# Side-chain swaps in a minibinder designed against ferredoxin

The target is ferredoxin: MAYKILHDRNACIGCGACVAACDKFWSLKNGKSSLKGAKKVGINFELEVEDLGCNKDAAEVCPVNCIHIIDMKTGKKII

The starting design is a 91-residue minibinder: GENKRERDVRKAKKLFSRNRRGISEEELLEIVSAADPDSFPSGSDVPVSARSLARFLLFLLKQPPKTRDKIIEKMSDLGLRILTILLELLQ

Predicted structure:
Amino acid sequence: MAYKILHDRNACIGCGACVAACDKFWSLKNGKSSLKGAKKVGINFELEVEDLGCNKDAAEVCPVNCIHIIDMKTGKKII
Amino acid sequence: GENKRERDVRKAKKLFSRNRRGISEEELLEIVSAADPDSFPSGSDVPVSARSLARFLLFLLKQPPKTRDKIIEKMSDLGLRILTILLELLQ
């Protein structure tokens, strides 16, 4: 997998911006955003993908910056 | 008539038409940091970060108007309230 998407759901305020930008990967559940197919790892929900699709937009639009992306090939934090 | 949400969406779109081009993340951070962070609504116990709010606004400022308007129209009421506060700080 090329990218890891991390969602700190505890920090999510439920604004809906990430869902609006990226409804392929994100939905609102119980007043907060939910990353489809993610597994809980520590405080984060994590999903590994080959292609980011709209997830960079979702992360950038988050008003509390609770969505992060790591390039797994380089180990660098993209956002 | 036009309900409150529809009015707020129209207001946000209008405020974007007045925005400053070329503003940096650091300039936005300074503007947002000057505001009381407790003045922003939250659906979480975690405090809202001024840097995260600055990045949120910067992302939307960079979008083509058509894309930005679609995002605004689909935001929750909470997201729209946060966005409107941020846009008013730019005025």

All structures and changes in binding described here are computed predictions, not measurements.

## Val46 to Arg, Leu78 to Gln and Gly79 to Ala

Introduced into the starting binder, Val46 to Arg, Leu78 to Gln and Gly79 to Ala produce a large gain in predicted binding. In the binder's fifth helix, Gly79 only grazes target Cys15, whereas alanine's methyl group rests against both Ile13 and Cys15, plausibly filling a small gap. Gln78 keeps the leucine's contact with target Ile13, while loop residue 46 leaves target Ala11 and merely brushes His68.

The whole binder also shifts. Its Ser52 gains a hydrogen bond to target Asn65, its Phe56 and Phe59 reach Ala17, and its Ser76 loses a hydrogen bond to the Gly14 backbone. No single swap can be credited, and all three carry forward in the best design so far.

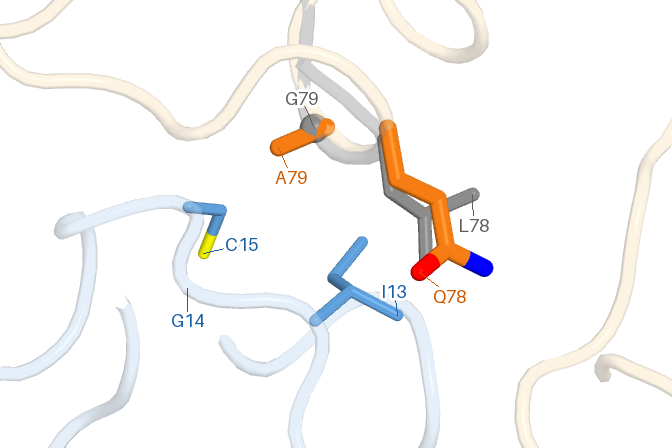
Gly79 to Ala and Leu78 to Gln beside target Ile13, Gly14 and Cys15, with the old binder laid onto the new pose, old side chains gray, new ones orange and target residues blue. Each close-up shows one of several predicted models, with close polar atoms joined by dashes; some don't hold up in repeat predictions, and the text doesn't count them.

## Phe56 to His

For binding to the target, Phe56 to His is predicted to be strongly detrimental. From the binder's third helix, the phenyl ring lies against target Cys15, Ala17 and Pro63, and with histidine the binder has no reliable placement. A smaller, polar ring probably suits this nonpolar patch poorly, since its nitrogens need hydrogen-bond partners.

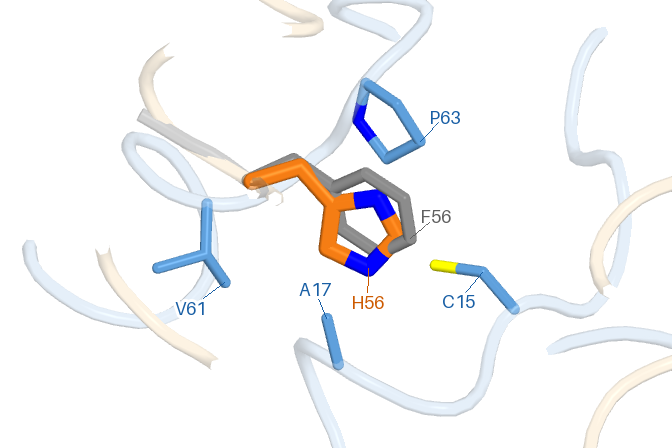
Phe56 to His among target Cys15, Ala17, Val61 and Pro63.

## Ala79 to Phe

Under Ala79 to Phe, modelled binding is far worse. Alanine fits against target Ile13 and Cys15, but the phenylalanine design yields no convincing complex. Both side chains are hydrophobic, so size is the likely problem: a space that accepts a methyl group need not accept a ring.

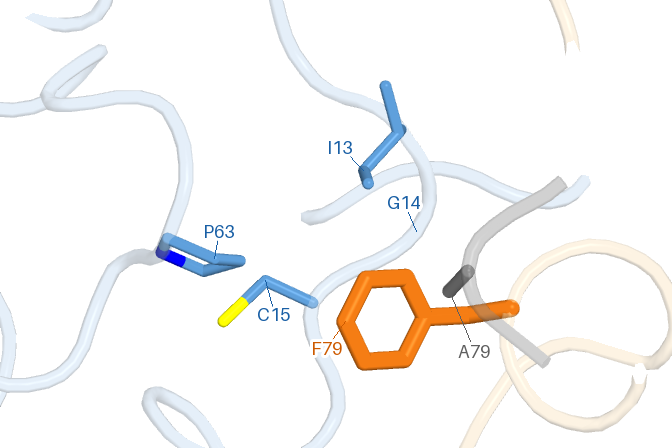
Ala79 to Phe near target Ile13, Gly14, Cys15 and Pro63.

## Arg55 to Met, Phe59 to Val and Ser76 to Thr

The design combining Arg55 to Met, Phe59 to Val and Ser76 to Thr is predicted to bind much less strongly than the best design so far. Its position on the target is uncertain. Arg55 only skims target Glu60, but Phe59 covers Ala17, Ala20, Ala21 and Val61, a span probably beyond valine's reach. Ser76, in a binder loop, hydrogen-bonds to the backbone of target Ile13 and pairs backbone to backbone with Gly14. Threonine retains the hydroxyl but may crowd this close approach. The swaps' effects cannot be separated.

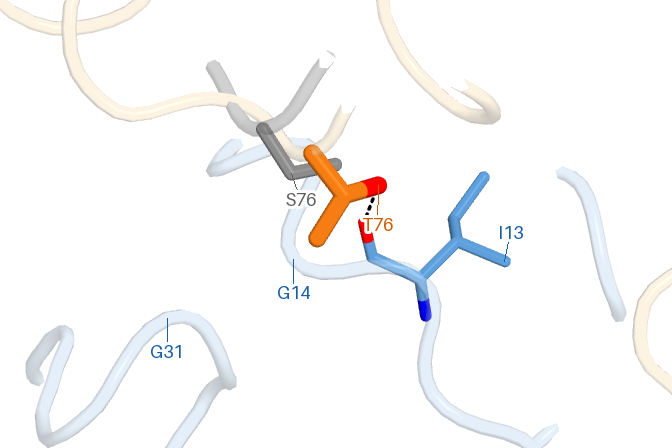
Ser76 to Thr beside target Ile13, Gly14 and Gly31.

## Phe56 to Ile

With Phe56 to Ile, predicted binding goes down sharply. The ring's fit against target Cys15, Ala17 and Pro63 gives way to a complex with no dependable arrangement. Since isoleucine is nonpolar, hydrophobicity alone appears insufficient here. Together with the histidine result, this suggests a need for a broad, flat, nonpolar face.

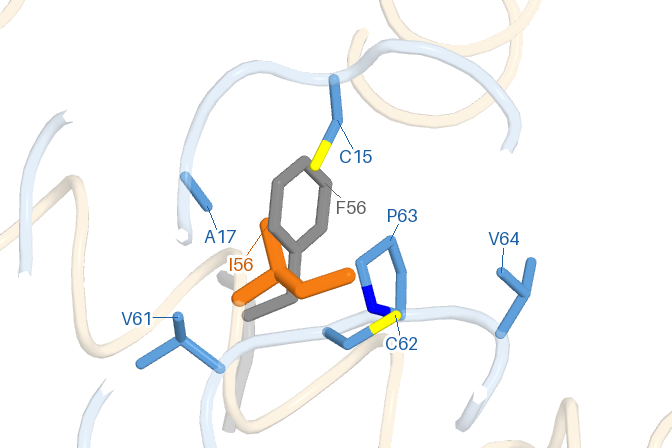
Phe56 to Ile near target Cys15, Ala17, Val61 and Pro63, with the variant laid onto the earlier design's pose.

## Phe59 to Leu

Introduced into the best design so far, Phe59 to Leu produces a loss in predicted binding. Leucine, in the third helix, keeps target Ala21 and Val61 but no longer reaches Ala17 or Ala20. Elsewhere, binder Phe56 loses target Pro63, Ser76 stops nestling against Gly14, and Ser52 trades its hydrogen bond to Asn65 for one to the Glu60 backbone. Binder Arg46 and Ser49 gain contacts with target Val64 and Pro63, respectively, without making up the loss. The larger ring seems to bridge the target's helical surfaces and hold neighbouring contacts in register.

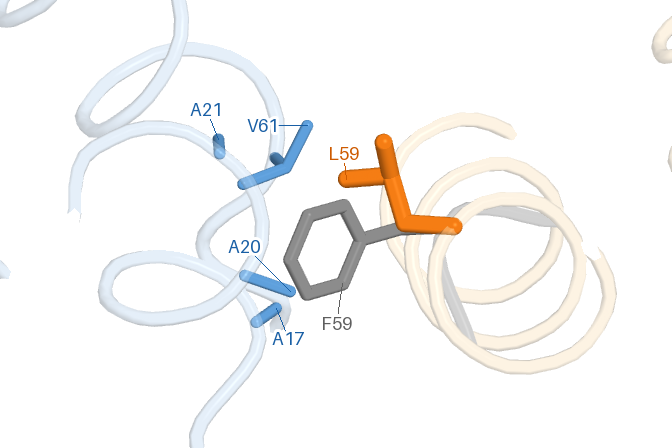
Phe59 to Leu against target Ala17, Ala20, Ala21 and Val61, with the old binder laid onto the new pose.

## Arg46 to Val, Val48 to Phe, Lys74 to Glu and Gln78 to Glu

For predicted binding, the combination of Arg46 to Val, Val48 to Phe, Lys74 to Glu and Gln78 to Glu is roughly neutral. Val46 regains target Ala11, while Phe48, despite its bulk, only brushes Pro63. Residue 74 grazes target Leu28 with either charge, and Glu78 lies against Ile13 as glutamine does. These positions appear tolerant, although opposing effects could cancel. The swaps are not kept.

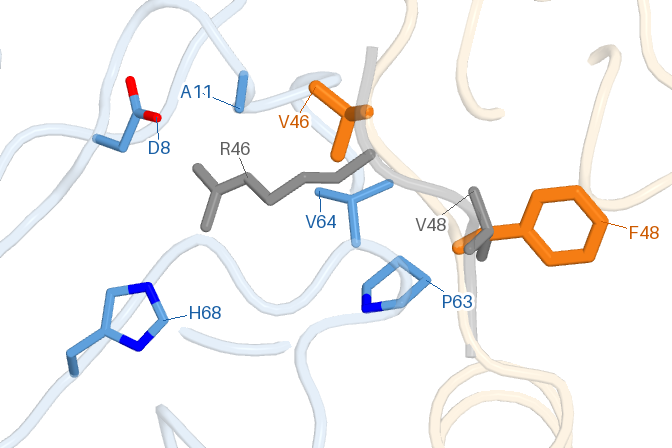
Arg46 to Val and Val48 to Phe near target Ala11, Pro63, Val64 and His68.

## Val48 to Gln, Ser52 to Gln and Ser76 to Asn

Under Val48 to Gln, Ser52 to Gln and Ser76 to Asn, computed binding is much worse, and no clear binding mode emerges. Val48 is marginal, but Ser52 sits against target Pro63 and hydrogen-bonds to Asn65, while Ser76 engages the backbone of Ile13 and Gly14. Amides can also form hydrogen bonds, but their greater length may misplace the polar groups where the chains run close. Which swap matters most is unresolved.

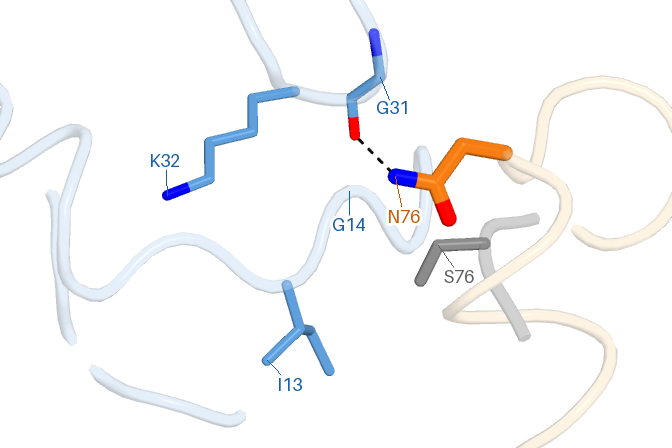
Ser76 to Asn near target Ile13, Gly14, Gly31 and Lys32.

## Ser44 to Ala, Phe56 to Ile, Ile71 to Val and Ala79 to Gly

The design carrying Ser44 to Ala, Phe56 to Ile, Ile71 to Val and Ala79 to Gly is expected to bind far less strongly than the best design so far. It cannot be placed with confidence. Ser44 only skirts target Ala11, while the swaps at 71 and 79 trim carbon that meets Ala20 and the Ile13 and Cys15 patch, respectively. Because Phe56 to Ile is so damaging alone, little can be inferred about its companions.

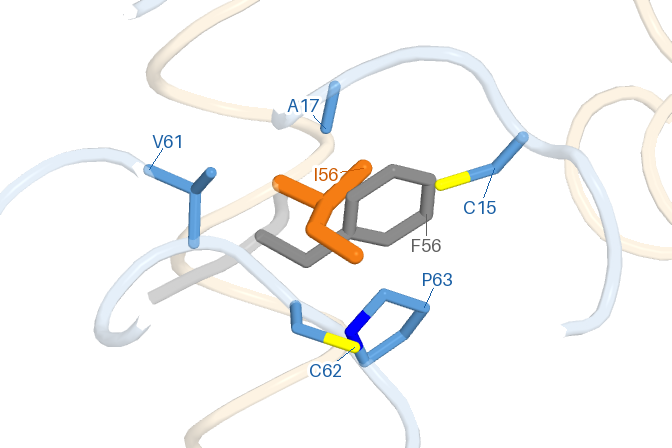
Phe56 to Ile beside target Cys15, Ala17, Val61, Cys62 and Pro63.

## Leu53 to Val, Phe56 to Leu, Phe59 to Tyr and Lys74 to His

With Leu53 to Val, Phe56 to Leu, Phe59 to Tyr and Lys74 to His, predicted binding falls steeply, leaving no trustworthy complex. Leu53 and Lys74 make only glancing contacts, so suspicion falls on the phenylalanines, although neither swap is isolated. Leucine lacks the flat face presented to target Cys15, Ala17 and Pro63, and tyrosine brings a hydroxyl to a surface of alanines and valine.

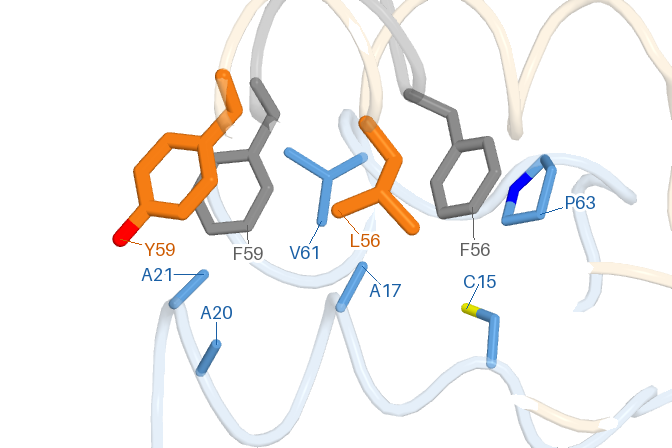
Phe59 to Tyr and Phe56 to Leu near target Cys15, Ala17, Ala20, Ala21, Val61 and Pro63, with the variant laid onto the earlier design's pose.

## Asn19 to Val

Introduced into the best design so far, Asn19 to Val produces a gain in predicted binding. Neither side chain at this binder loop position makes lasting contact with the target, so contacts do not explain the gain. Val19 carries forward.

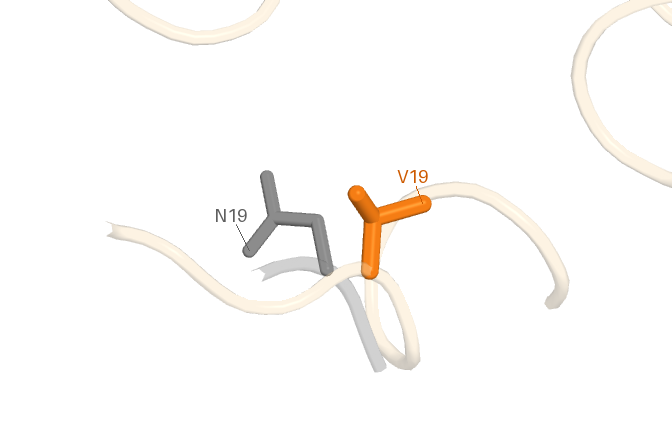
Asn19 to Val, with no target residue close enough to be drawn.

## Glu26 to Asp, Ser42 to Arg, Leu53 to Glu and Leu60 to Met

For binding to the target, Glu26 to Asp, Ser42 to Arg, Leu53 to Glu and Leu60 to Met are together predicted to be beneficial. Only residue 53, in the third helix, meets the target, brushing Pro63 both before and after. The contacts offer no explanation, and no individual swap can be credited. All four are kept in the new best design so far.

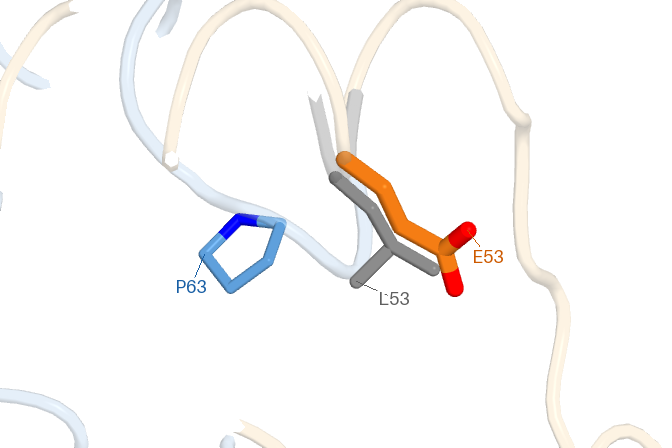
Leu53 to Glu beside target Pro63.

## Ser17 to Lys, Ser49 to Pro, Glu53 to Leu and Leu57 to Ala

Under Ser17 to Lys, Ser49 to Pro, Glu53 to Leu and Leu57 to Ala, modelled binding is far worse. Residues 49 and 53 lose light contacts with target Asn65 and Pro63, respectively, while 17 and 57 have no steady contact either way. Such small losses hardly explain the drop. Proline may constrain the loop before the third helix, or alanine may weaken that helix's packing within the binder.

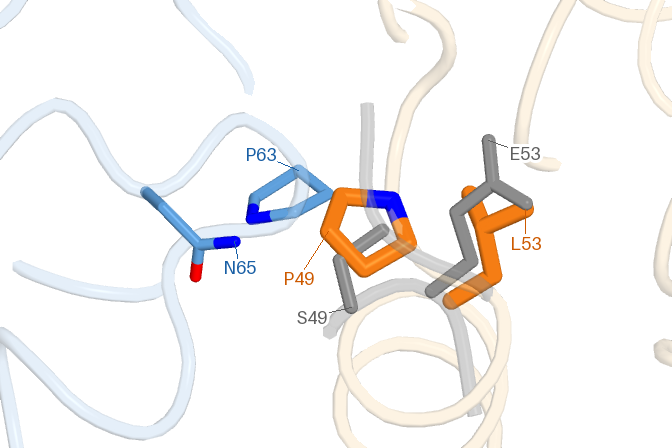
Ser49 to Pro and Glu53 to Leu near target Pro63 and Asn65.

## Ala34 to Gly

The Ala34 to Gly design is predicted to bind about as strongly as the best design so far. Neither residue engages the target from this position in the binder's second helix. Glycine generally destabilizes helices, but no such cost is apparent in the result. Ala34 stays.

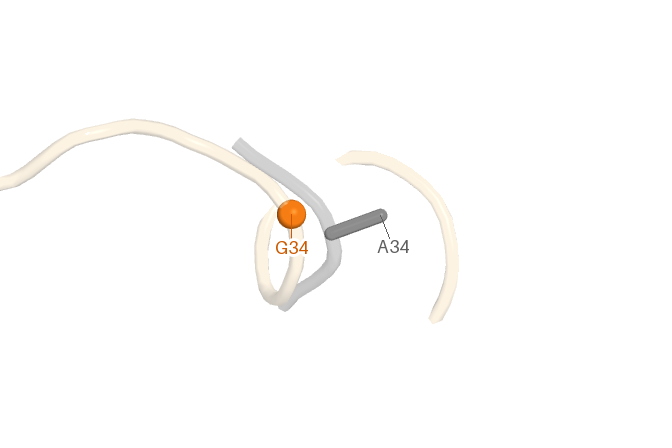
Ala34 to Gly, with no target residue near enough to show.

## Phe56 to Tyr, Ile71 to Leu and Met75 to Leu

With Phe56 to Tyr, Ile71 to Leu and Met75 to Leu, computed binding drops heavily, and the binder's placement becomes uncertain. Tyrosine preserves the ring but adds a hydroxyl near target Cys15, Ala17 and Pro63. The leucines alter the branching of side chains that meet target Ala20, from the fourth helix, and Cys15, from the following loop. Each swap is conservative, which suggests a closely fitted surface, though the blame cannot be assigned.

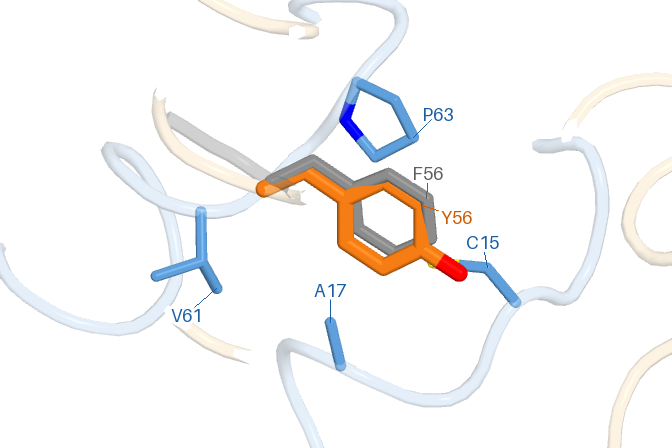
Phe56 to Tyr among target Cys15, Ala17, Val61 and Pro63, with the variant laid onto the earlier design's pose.

## Ser17 to Lys

Introduced alone into the best design so far, Ser17 to Lys produces essentially no net change in predicted binding and is not kept. This first-helix position has no steady target contact with either side chain. The earlier loss in the design containing Lys17 therefore probably arises from the swaps at 49, 53 or 57.

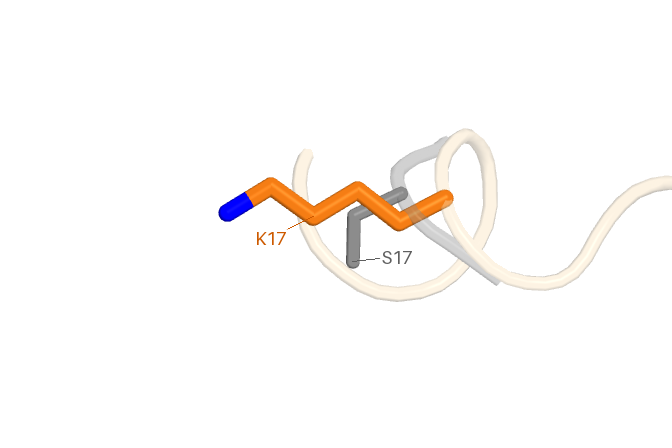
Ser17 to Lys, with no target residue within drawing range.

## Arg55 to Tyr, Met75 to Pro, Ser76 to Glu and Gln78 to Pro

For predicted binding, the combination of Arg55 to Tyr, Met75 to Pro, Ser76 to Glu and Gln78 to Pro is highly detrimental. No credible complex remains. Arg55 is peripheral, but the other residues line target Ile13, Gly14 and Cys15, with Ser76 also against Gly31. Prolines could distort this stretch of binder backbone, and glutamate puts a long, charged side chain where a small hydroxyl fits. Any of these could contribute.

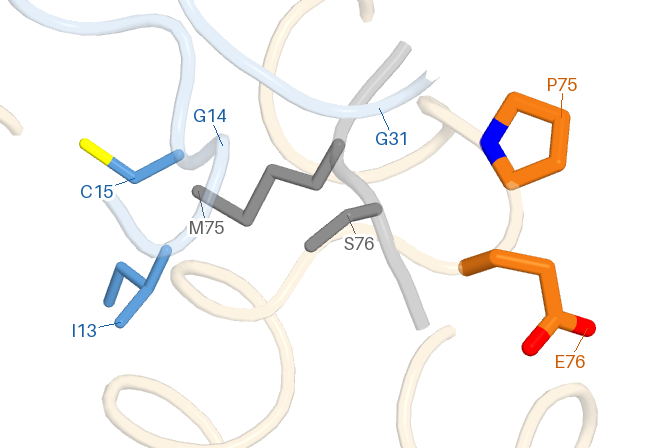
Ser76 to Glu and Met75 to Pro near target Ile13, Gly14, Cys15 and Gly31, with the variant laid onto the earlier design's pose.

## Ile71 to Val, Glu73 to Asp and Ser76 to Thr

Under Ile71 to Val, Glu73 to Asp and Ser76 to Thr, predicted binding is much worse, with no well-defined placement. Glu73 has no lasting target contact. Valine shortens the reach toward target Ala20, and threonine adds a methyl group near Gly14 and Gly31. Both swaps have appeared in earlier designs that fare poorly, but neither is tested alone.

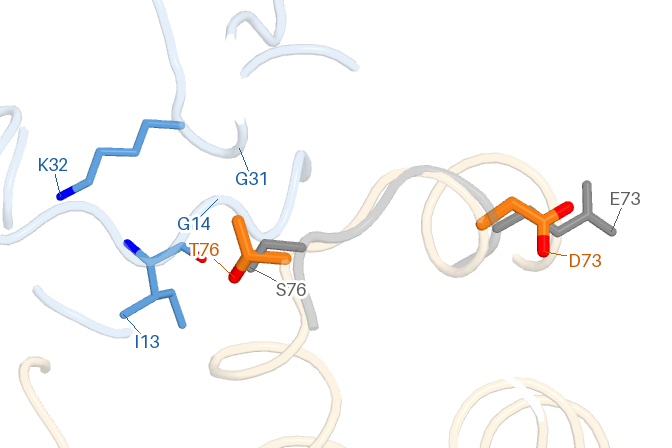
Ser76 to Thr and Glu73 to Asp, shown with target Ile13, Gly14, Gly31 and Lys32.

## The final design and what the target favors

The best design overall carries Asn19 to Val, Glu26 to Asp, Ser42 to Arg, Val46 to Arg, Leu53 to Glu, Leu60 to Met, Leu78 to Gln and Gly79 to Ala. It is predicted to bind far better than the starting design, with a confidently modelled interface.

Its sequence is: GENKRERDVRKAKKLFSRVRRGISEDELLEIVSAADPDSFPRGSDRPVSARSEARFLLFMLKQPPKTRDKIIEKMSDQALRILTILLELLQ

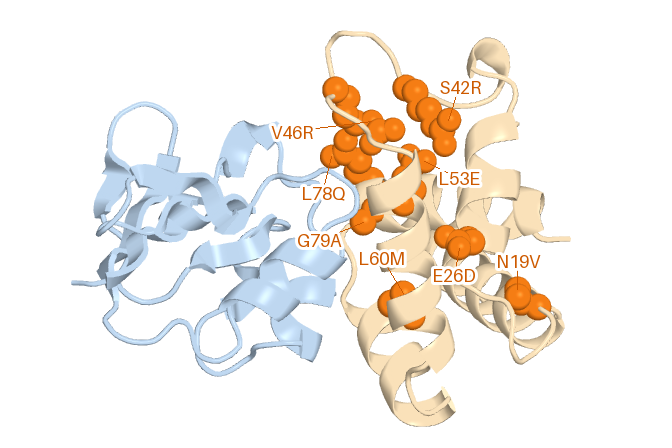
The whole final complex, with the target pale blue, the binder pale orange and the side chains that differ from the start as orange spheres.

The predictions favor a closely fitted, largely nonpolar interface. The firmest evidence is for phenylalanine at binder position 56, against target Cys15, Ala17 and Pro63, and at 59, across Ala17, Ala20, Ala21 and Val61. Position 79 favors a small side chain, with alanine fitting against target Ile13 and Cys15. Binder Ile71, Met75 and Ile82 extend the packing to target Ala20, Cys15 and Ile13, respectively, although their individual importance is untested.

The hydrogen bonds appear to favor small side chains: binder Ser52 toward target Asn65, and Ser76 against the backbone of Ile13 and Gly14. This evidence comes only from combined swaps. Binder positions 46, 48, 74 and 78 seem more permissive, and the gains without new contacts support no chemical rule.

The predictions argue against smaller or more polar replacements for either phenylalanine and against a bulky ring at 79. More tentatively, they disfavor enlarging either serine or placing proline in the segments that meet the target.